The target is a DUF3088 domain-containing protein from Bacteroidota. The site in question combines strand residues, short stretches of helix and exposed loops, and its partner is a 94-residue minibinder with two main helices. Every structure and outcome here is computed: the verdicts on binding come from assessing predicted interfaces, not from measurement.

Target sequence: MIQLFLLNPDFIDPKADKNGTVYYCPDCAIIEGILSYYPELRKELDIVYVDFETPRTGIVALIGEENQGSPVVIISKEETHNVDVSYFTAYGDVLFINSTTLIAKFLSEKYNVGLMHP

Starting binder: QAAVPAGDLDAAIRQLIRYYAALMRIYMRIKRKNKNSGRGNKASAKILAKLKKLLRAIQRRLRALFALRRAQQQQQRRQNGSSSSRRRRRRRRQ

The two are predicted to dock like this:
Amino acid sequence: MIQLFLLNPDFIDPKADKNGTVYYCPDCAIIEGILSYYPELRKELDIVYVDFETPRTGIVALIGEENQGSPVVIISKEETHNVDVSYFTAYGDVLFINSTTLIAKFLSEKYNVGLMHP
Amino acid sequence: QAAVPAGDLDAAIRQLIRYYAALMRIYMRIKRKNKNSGRGNKASAKILAKLKKLLRAIQRRLRALFALRRAQQQQQRRQNGSSSSRRRRRRRRQ
């Protein structure tokens, strides 16, 4: 099963400001937009929402502390049958994509949904 | 008692991450079975809720341990008196 990690919206970031401003992740919003257009994808993916504050433990557990960026797609090497993994990054027992553009490309090609317009 | 030697702190962090990973695998297996069957019964929902609470509790403990590790690392740098402190590694953010 393919895992998709997304940030929960409505987080604060003290490094951006001290006023308690509420943010969302723009890259995660792009992926949520794809899921909104093609809601059937939610049945195909194990979607995990993580908080903004590090450590993002579900991600760290799979691809290490250095790769906590979100959104991220992670697949087990044992479950790569019929998946084009040529643009995935290997880490231990898993492969991952942490590029929003490549995640969108992957979803379009794997699940035959619309392609992100250039 | 919050004081933990530096080597023991890293080991505690690694152990909790492994425990989190094992529980997350169970959580995702049950969640996947519910999606594939199209059935969400009360027993499965109850188990998923308990696992979710446990995962959150481990996450809170890990946040505390990571904060403690950062504080110990900063204190060690001050005690070493280095004026040429190395640039801190920043975790990637989205």

At the outset, the binder's first helix lies along target Met1, Arg42 to Val48, and Thr57 to Ala61. Its second helix faces target Asp51, Glu53, Pro55, Thr57 and Glu65. Each round makes mutations in the best binder so far, called the parent, and is compared with it.

In round 1, what follows from p.Met24Leu, p.Lys31Arg and p.Leu62Ile?

Prediction: The modelled interaction gets stronger, and this variant becomes the parent. In the first helix, Arg31 hydrogen-bonds to the backbone of target Ile47, which lysine only brushed, and Leu24 makes a faint new contact with target Gly58. In the second, Ile62 grazes target Pro55 and Thr57, where leucine rested on Thr57. As the binder resettles, its Ile17 gains target Thr57 and its Arg63 loses target Asp51. Arginine's reach and hydrogen-bond donors may explain the gain, but no mutation is tested alone.

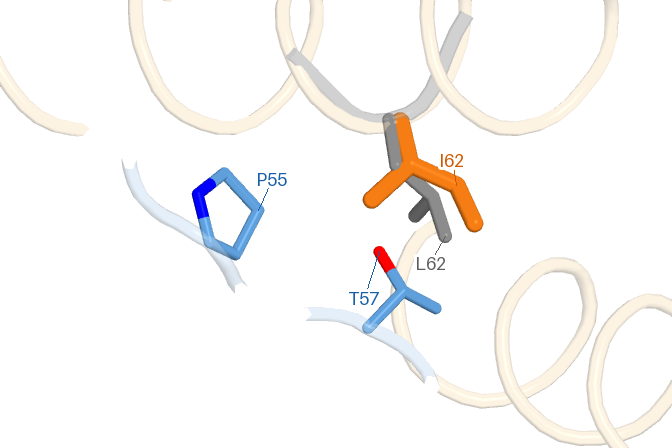
The p.Leu62Ile mutation beside target Pro55 and Thr57, with the old side chain gray, the new one orange and target residues blue. In every panel, a dashed line is a polar contact in that particular model; a bond that most other predictions lack is treated as absent in the text.

How does round 2 fare with p.Arg63Leu, p.Arg93Phe and p.Gln94Met?

Prediction: It is a much poorer predicted binder. Leu63, in the second helix, keeps target Pro55 but cannot form arginine's salt bridge to Glu53. The previously unengaged tail now meets the target, Phe93 around Thr54 and Gly69, and Met94 at Cys25, Arg56 and Ser70. Yet the repositioned binder loses Arg31's hydrogen bond and Arg32's salt bridge to target Asp46, suggesting that tail contacts cannot replace these links.

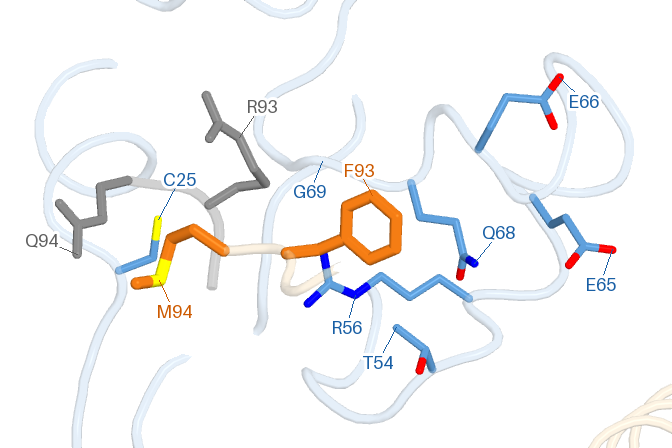
The p.Arg93Phe and p.Gln94Met mutations near target Cys25, Thr54, Arg56 and Gly69, with the old binder laid onto the new pose.

What do p.Arg32Tyr, p.Ile62Trp and p.Gln94Arg do in round 3?

Prediction: The variant comes out far behind in the prediction. Tyr32, in the first helix, still leans on target Met1 but has no charge to pair with Asp46. Trp62 spreads across target Pro55, Thr57 and Val60, while position 94 stays unengaged. Binder Ile17 and Arg31 lose their holds, perhaps because the bulky rings displace the helices.

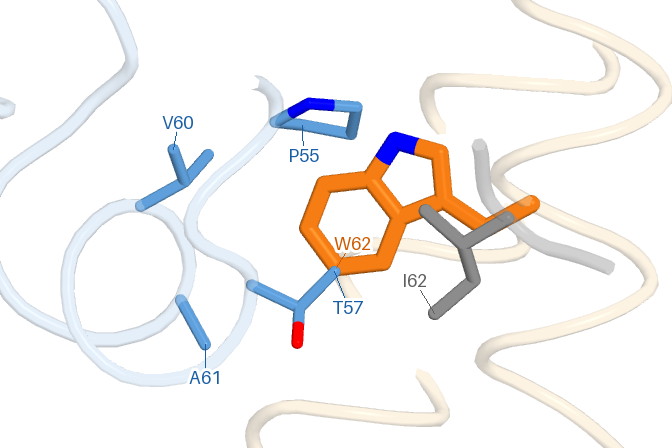
The p.Ile62Trp mutation with target Pro55, Thr57, Val60 and Ala61.

Where do p.Gln59Phe, p.Arg63Asp and p.Arg90Tyr leave round 4?

Prediction: The modelled interaction gets much weaker, and the binder cannot be placed reliably. In the parent's second helix, Gln59 hydrogen-bonds to target Thr57 and the Pro55 backbone, which phenylalanine's side chain cannot do. Asp63 would probably repel target Glu53, arginine's former partner. Arg90 has no lasting contact to lose.

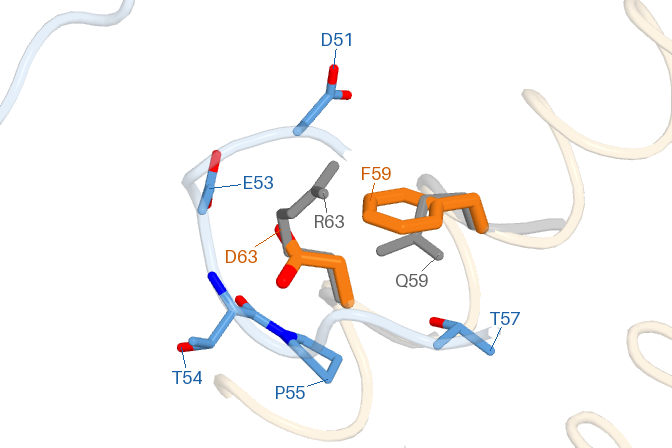
The p.Gln59Phe and p.Arg63Asp mutations laid onto the parent's pose, near target Asp51, Glu53, Pro55 and Thr57.

Round 5 brings p.Phe66Tyr and p.Gln94Asn; what happens?

Prediction: The pair is predicted to be very harmful. Phe66, in the second helix, lies against target Pro55 and Glu65; tyrosine keeps Pro55 and hydrogen-bonds to Glu65. Position 94 remains free. The binder moves, and Arg31 takes over target Asp46 from Arg32. These modest exchanges do not readily explain so large a drop.

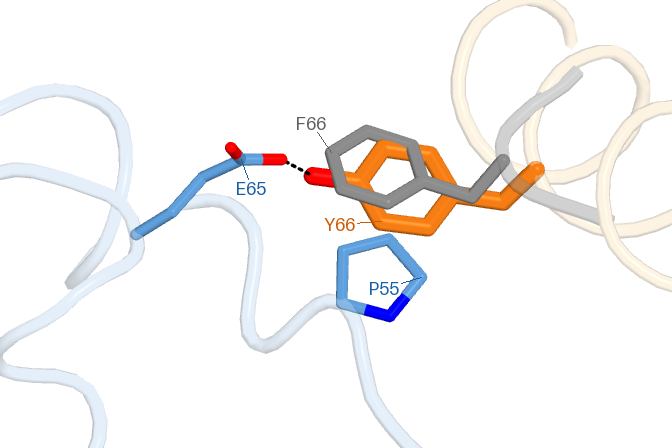
The p.Phe66Tyr mutation beside target Pro55 and Glu65.

And if round 6 combines p.Arg32Tyr with p.Arg90Gln?

Prediction: This is a poorer predicted binder. Tyr32 again retains target Met1 without the Asp46 salt bridge, and binder Arg31 and Gln59 lose their hydrogen bonds to the target backbone. Since position 90 makes no lasting contact before or after, the missing charge at 32 is the likelier cause.

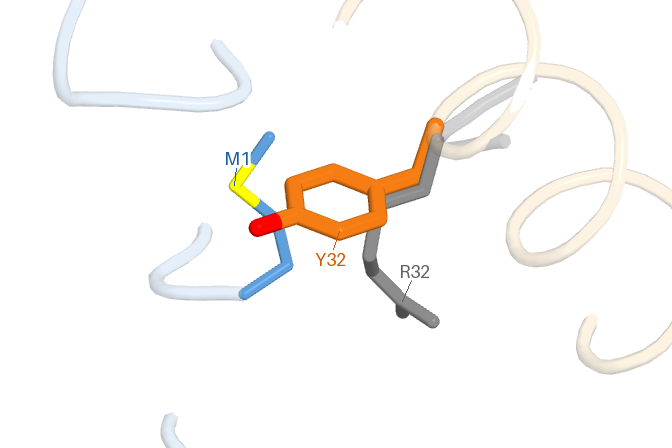
The p.Arg32Tyr mutation beside target Met1, with the old binder laid onto the new pose.

What comes of p.Leu24Ile, p.Ile62Met and p.Arg91Lys in round 7?

Prediction: The variant falls far behind in the prediction, with no dependable binding arrangement. In the parent, Leu24 only skims target Gly58, Ile62 skims Pro55 and Thr57, and Arg91 is unengaged. Changes in shape could disturb how the helices sit, but such light contacts leave the result unexplained.

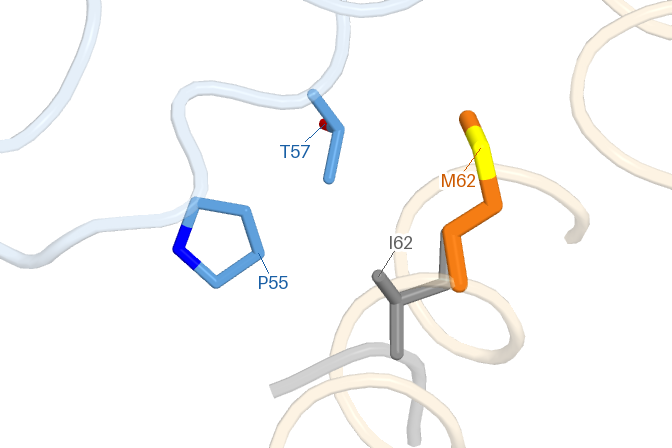
The p.Ile62Met mutation near target Pro55 and Thr57.

How does round 8 respond to p.Ile17Tyr, p.Lys35Arg and p.Gln94Asn?

Prediction: The modelled interaction gets weaker. In the first helix, Tyr17 adds target Val60 to isoleucine's contacts with Thr57 and Ala61. Arg35 rests on target Lys43 and bonds to its backbone, whereas lysine bonded to that of Arg42. Asn94 stays free. Binder Gln59 loses its hydrogen bonds, possibly because the larger ring at 17 moves the binder around target Thr57.

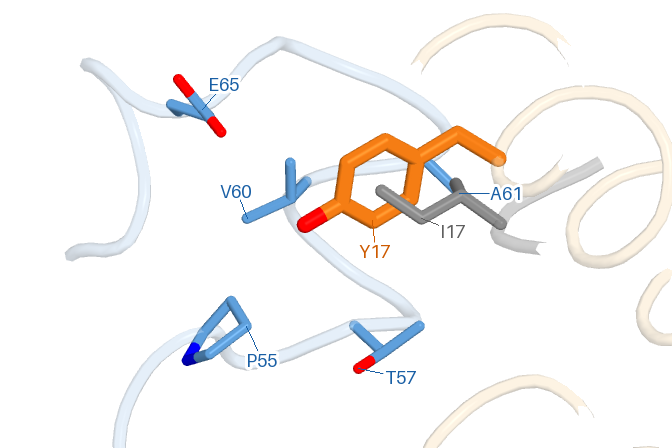
The p.Ile17Tyr mutation with target Thr57, Val60 and Ala61.

In round 9, what is the effect of p.Arg32Lys and p.Phe66Leu?

Prediction: Together they are predicted to be severely harmful, leaving the binder's position uncertain. Lysine keeps the charge that pairs with target Asp46 but lacks arginine's reach and forked hydrogen-bonding tip. Leucine remains hydrophobic but offers target Pro55 no flat ring. Either difference could matter.

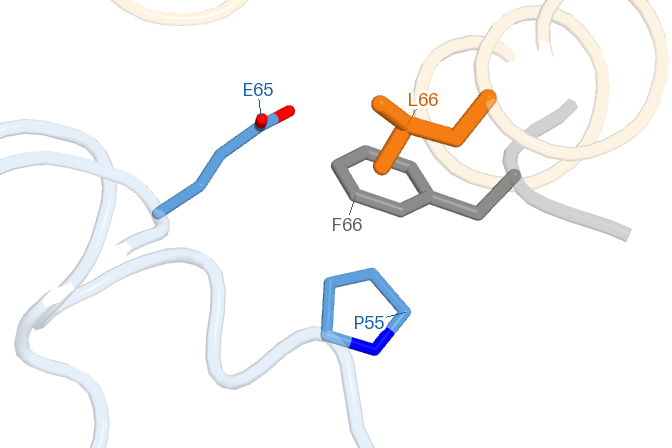
The p.Phe66Leu mutation near target Pro55 and Glu65.

What about p.Arg56Asn and p.Arg69Lys in round 10?

Prediction: A far poorer predicted binder results, with no trustworthy placement. In the parent's second helix, Arg56 forms a salt bridge with target Asp51, and Arg69 with target Glu65. Asparagine removes one charge and lysine shortens the reach of the other, plausibly loosening this helix from the acidic surface.

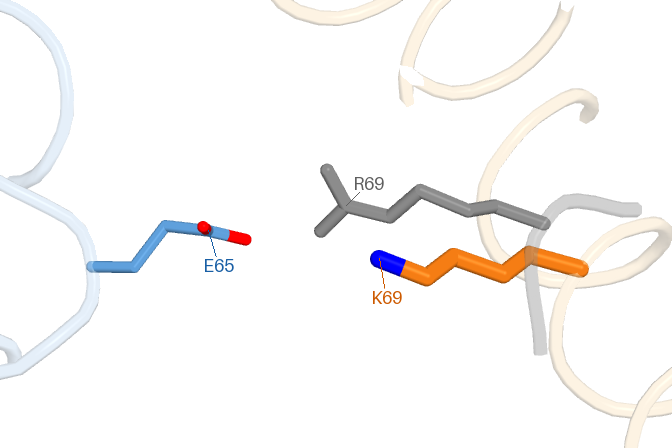
The p.Arg69Lys mutation near target Glu65.

Round 11 tries p.Ala21Ser and p.Arg93Trp; how does it compare?

Prediction: It comes out behind in the prediction. Ser21, in the first helix, hydrogen-bonds to the backbone of target Ala61, which alanine only grazed, while Trp93 finds no lasting partner. The binder shifts, its Ile17 trading target Thr57 and Ala61 for Val60 and its Arg31 releasing target Ile47. The new bond may cost more in positioning than it returns.

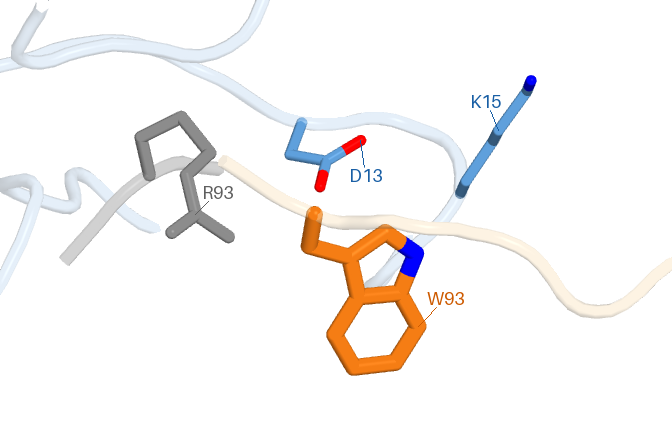
The p.Arg93Trp mutation with target Asp13 and Lys15, the old binder laid onto the new pose.

What do p.Arg69Thr and p.Arg93Gln mean for round 12?

Prediction: The modelled interaction weakens sharply, and no convincing complex emerges. Threonine is short and neutral, so it cannot reproduce Arg69's salt bridge to target Glu65. Binder Arg93 has no regular partner in the parent, which makes position 69 the main suspect.

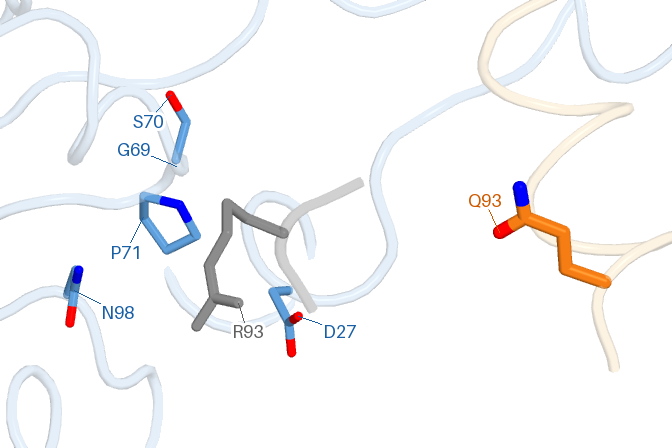
The p.Arg93Gln mutation laid onto the parent's pose, near target Asp27, Gly69, Ser70, Pro71 and Asn98.

How do p.Arg69Asn and p.Arg92Leu play out in round 13?

Prediction: They are predicted to be highly harmful, and the binder's placement is again unreliable. Asparagine can donate hydrogen bonds but lacks the charge and length that arginine brings to target Glu65. With binder Arg92 unengaged in the parent, the inference again points to position 69.

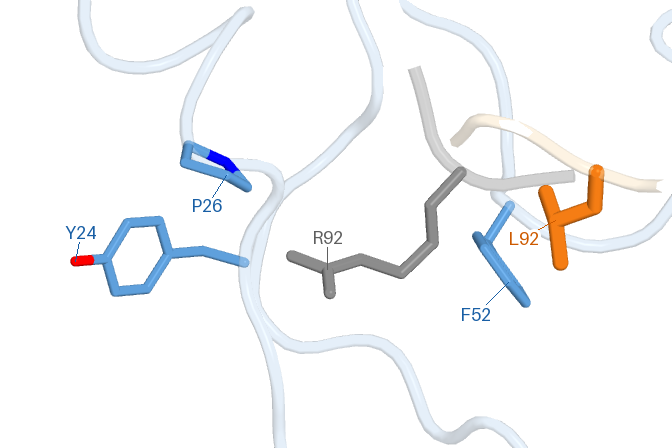
The p.Arg92Leu mutation laid onto the parent's pose, near target Tyr24, Pro26 and Phe52.

Where does round 14 land with p.Arg32Ile and p.Arg93Asn?

Prediction: It lands far behind in the prediction. Ile32 preserves the contact with target Met1 but not the Asp46 salt bridge, and position 93 stays free. Binder Arg31 picks up target Asp46 while giving up Ile47, and binder Gln59 loses its bond to target Pro55. A neighbouring arginine seems unable to stand in for Arg32.

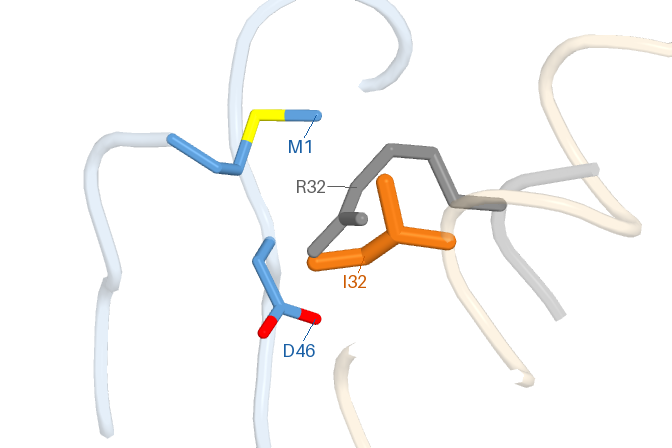
The p.Arg32Ile mutation beside target Met1 and Asp46.

In round 15, what do p.Phe66Tyr, p.Arg90Tyr and p.Gln94Asn produce?

Prediction: The result is a much poorer predicted binder. Tyr66 keeps phenylalanine's contacts with target Pro55 and Glu65 and adds a hydrogen bond to Glu65. Tyr90 is unengaged, and the backbone of Asn94 now bonds to target Arg56. Binder Arg63 regains target Asp51, while binder Ile17 slips off target Thr57. The contacts hardly account for the decline, and both tyrosine variants at 66 also carry Asn94, so the cause stays open.

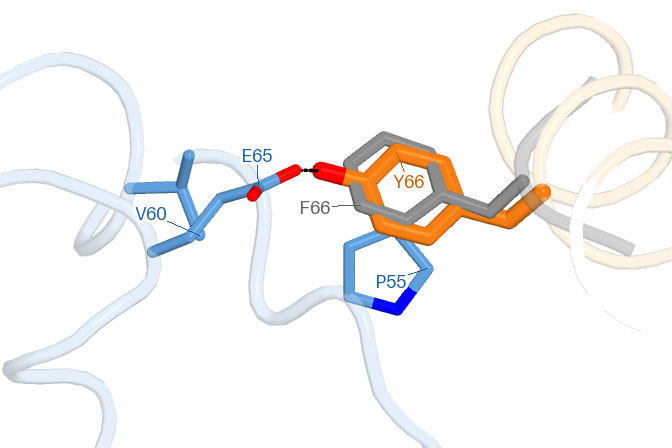
The p.Phe66Tyr mutation with target Pro55, Val60 and Glu65.

What happens when round 16 introduces p.Arg32Phe and p.Arg69Pro?

Prediction: The modelled interaction gets far weaker, with no credible docking position. Neither replacement can form the parent's salt bridge, to target Asp46 from position 32 or to target Glu65 from 69. Proline also lacks the backbone hydrogen that a helix needs and may kink the second helix.

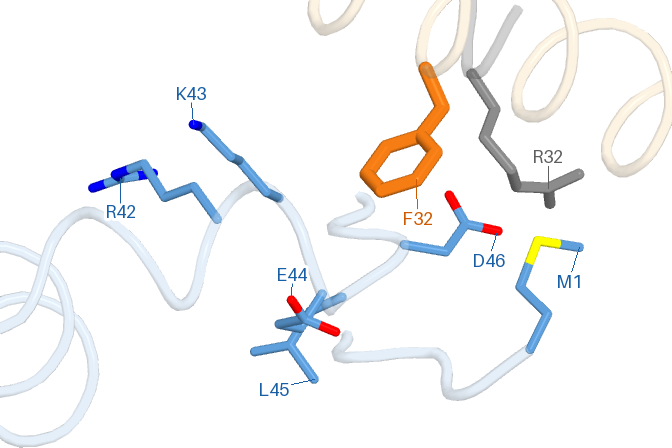
The p.Arg32Phe mutation with target Met1, Arg42 and Asp46.

How does round 17 turn out with p.Met28Ile and p.Lys35Arg?

Prediction: The pair is predicted to be helpful, and this variant becomes the parent. Ile28, in the first helix, lies against target Asp46 and Val48 as methionine did, perhaps fitting the strand with less flexibility to give up. Arg35 moves the backbone hydrogen bond from target Arg42 to Lys43 and rests against that residue. Arg35 also appears in round 8, which loses ground, so neither mutation can take sole credit.

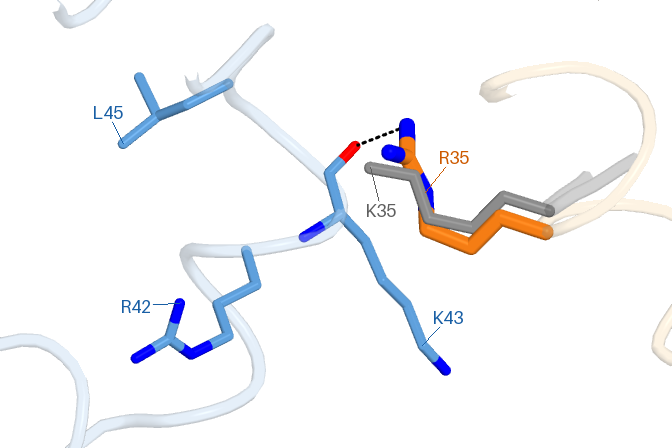
The p.Lys35Arg mutation with target Arg42, Lys43 and Leu45.

What follows in round 18 from p.Ile28Asn, p.Arg63Leu and p.Phe66Val?

Prediction: The variant comes out far behind the new parent in the prediction and cannot be positioned with confidence. Asn28 would put a polar group against target Val48, Leu63 forfeits the salt bridge to target Glu53, and Val66 offers target Pro55 much less surface. Both helices probably lose their grip.

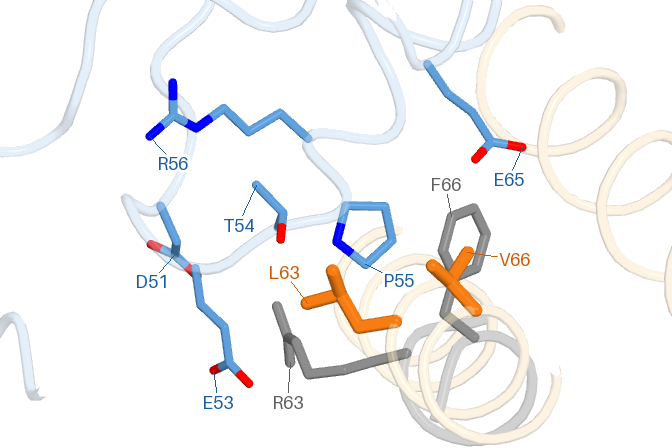
The p.Arg63Leu and p.Phe66Val mutations laid onto the parent's pose, near target Glu53, Pro55 and Glu65.

The best design overall comes from round 17, carrying p.Met24Leu, p.Met28Ile, p.Lys31Arg, p.Lys35Arg and p.Leu62Ile. It is a far better predicted binder than the start, and its interface is modelled with confidence.

Final binder: QAAVPAGDLDAAIRQLIRYYAALLRIYIRIRRKNRNSGRGNKASAKILAKLKKLLRAIQRRIRALFALRRAQQQQQRRQNGSSSSRRRRRRRRQ

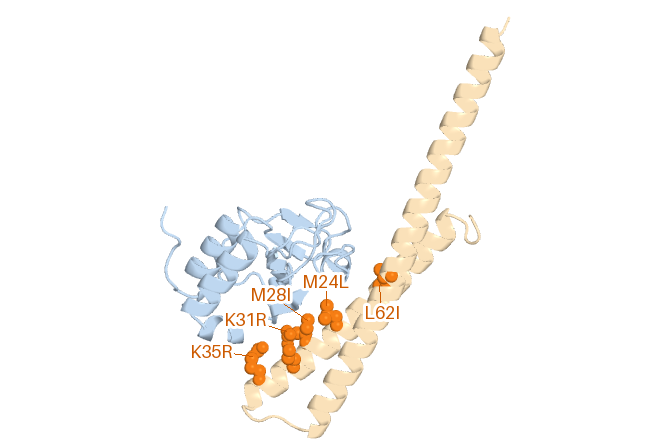
The whole final complex, with the target pale blue, the binder pale orange and side chains that differ from the start as orange spheres.

So what does this target want? The predictions favor arginines facing its acidic residues: binder Arg32 to target Asp46, Arg63 to Glu53, and Arg69 to Glu65. Every variant replacing one of them falls behind, even those with lysine at 32 or 69, though other mutations always come along. They also favor hydrogen-bond donors aimed at exposed backbone: binder Arg31 to target Ile47, Arg35 to Lys43, and Gln59 to Pro55, with a further bond to Thr57.

Between these polar links, the predictions favor well-fitted nonpolar surfaces: binder Ile17 and Tyr20 at the target helix around Thr57, Ile28 on target Val48, and Phe66 on target Pro55. They argue against enlarging binder positions 17 and 62, stripping charge from the salt bridges, or relying on the tail from 90 to 94, where no variant comes out ahead. In these models, an added contact is seldom worth having if the binder must move off its existing ones to make it.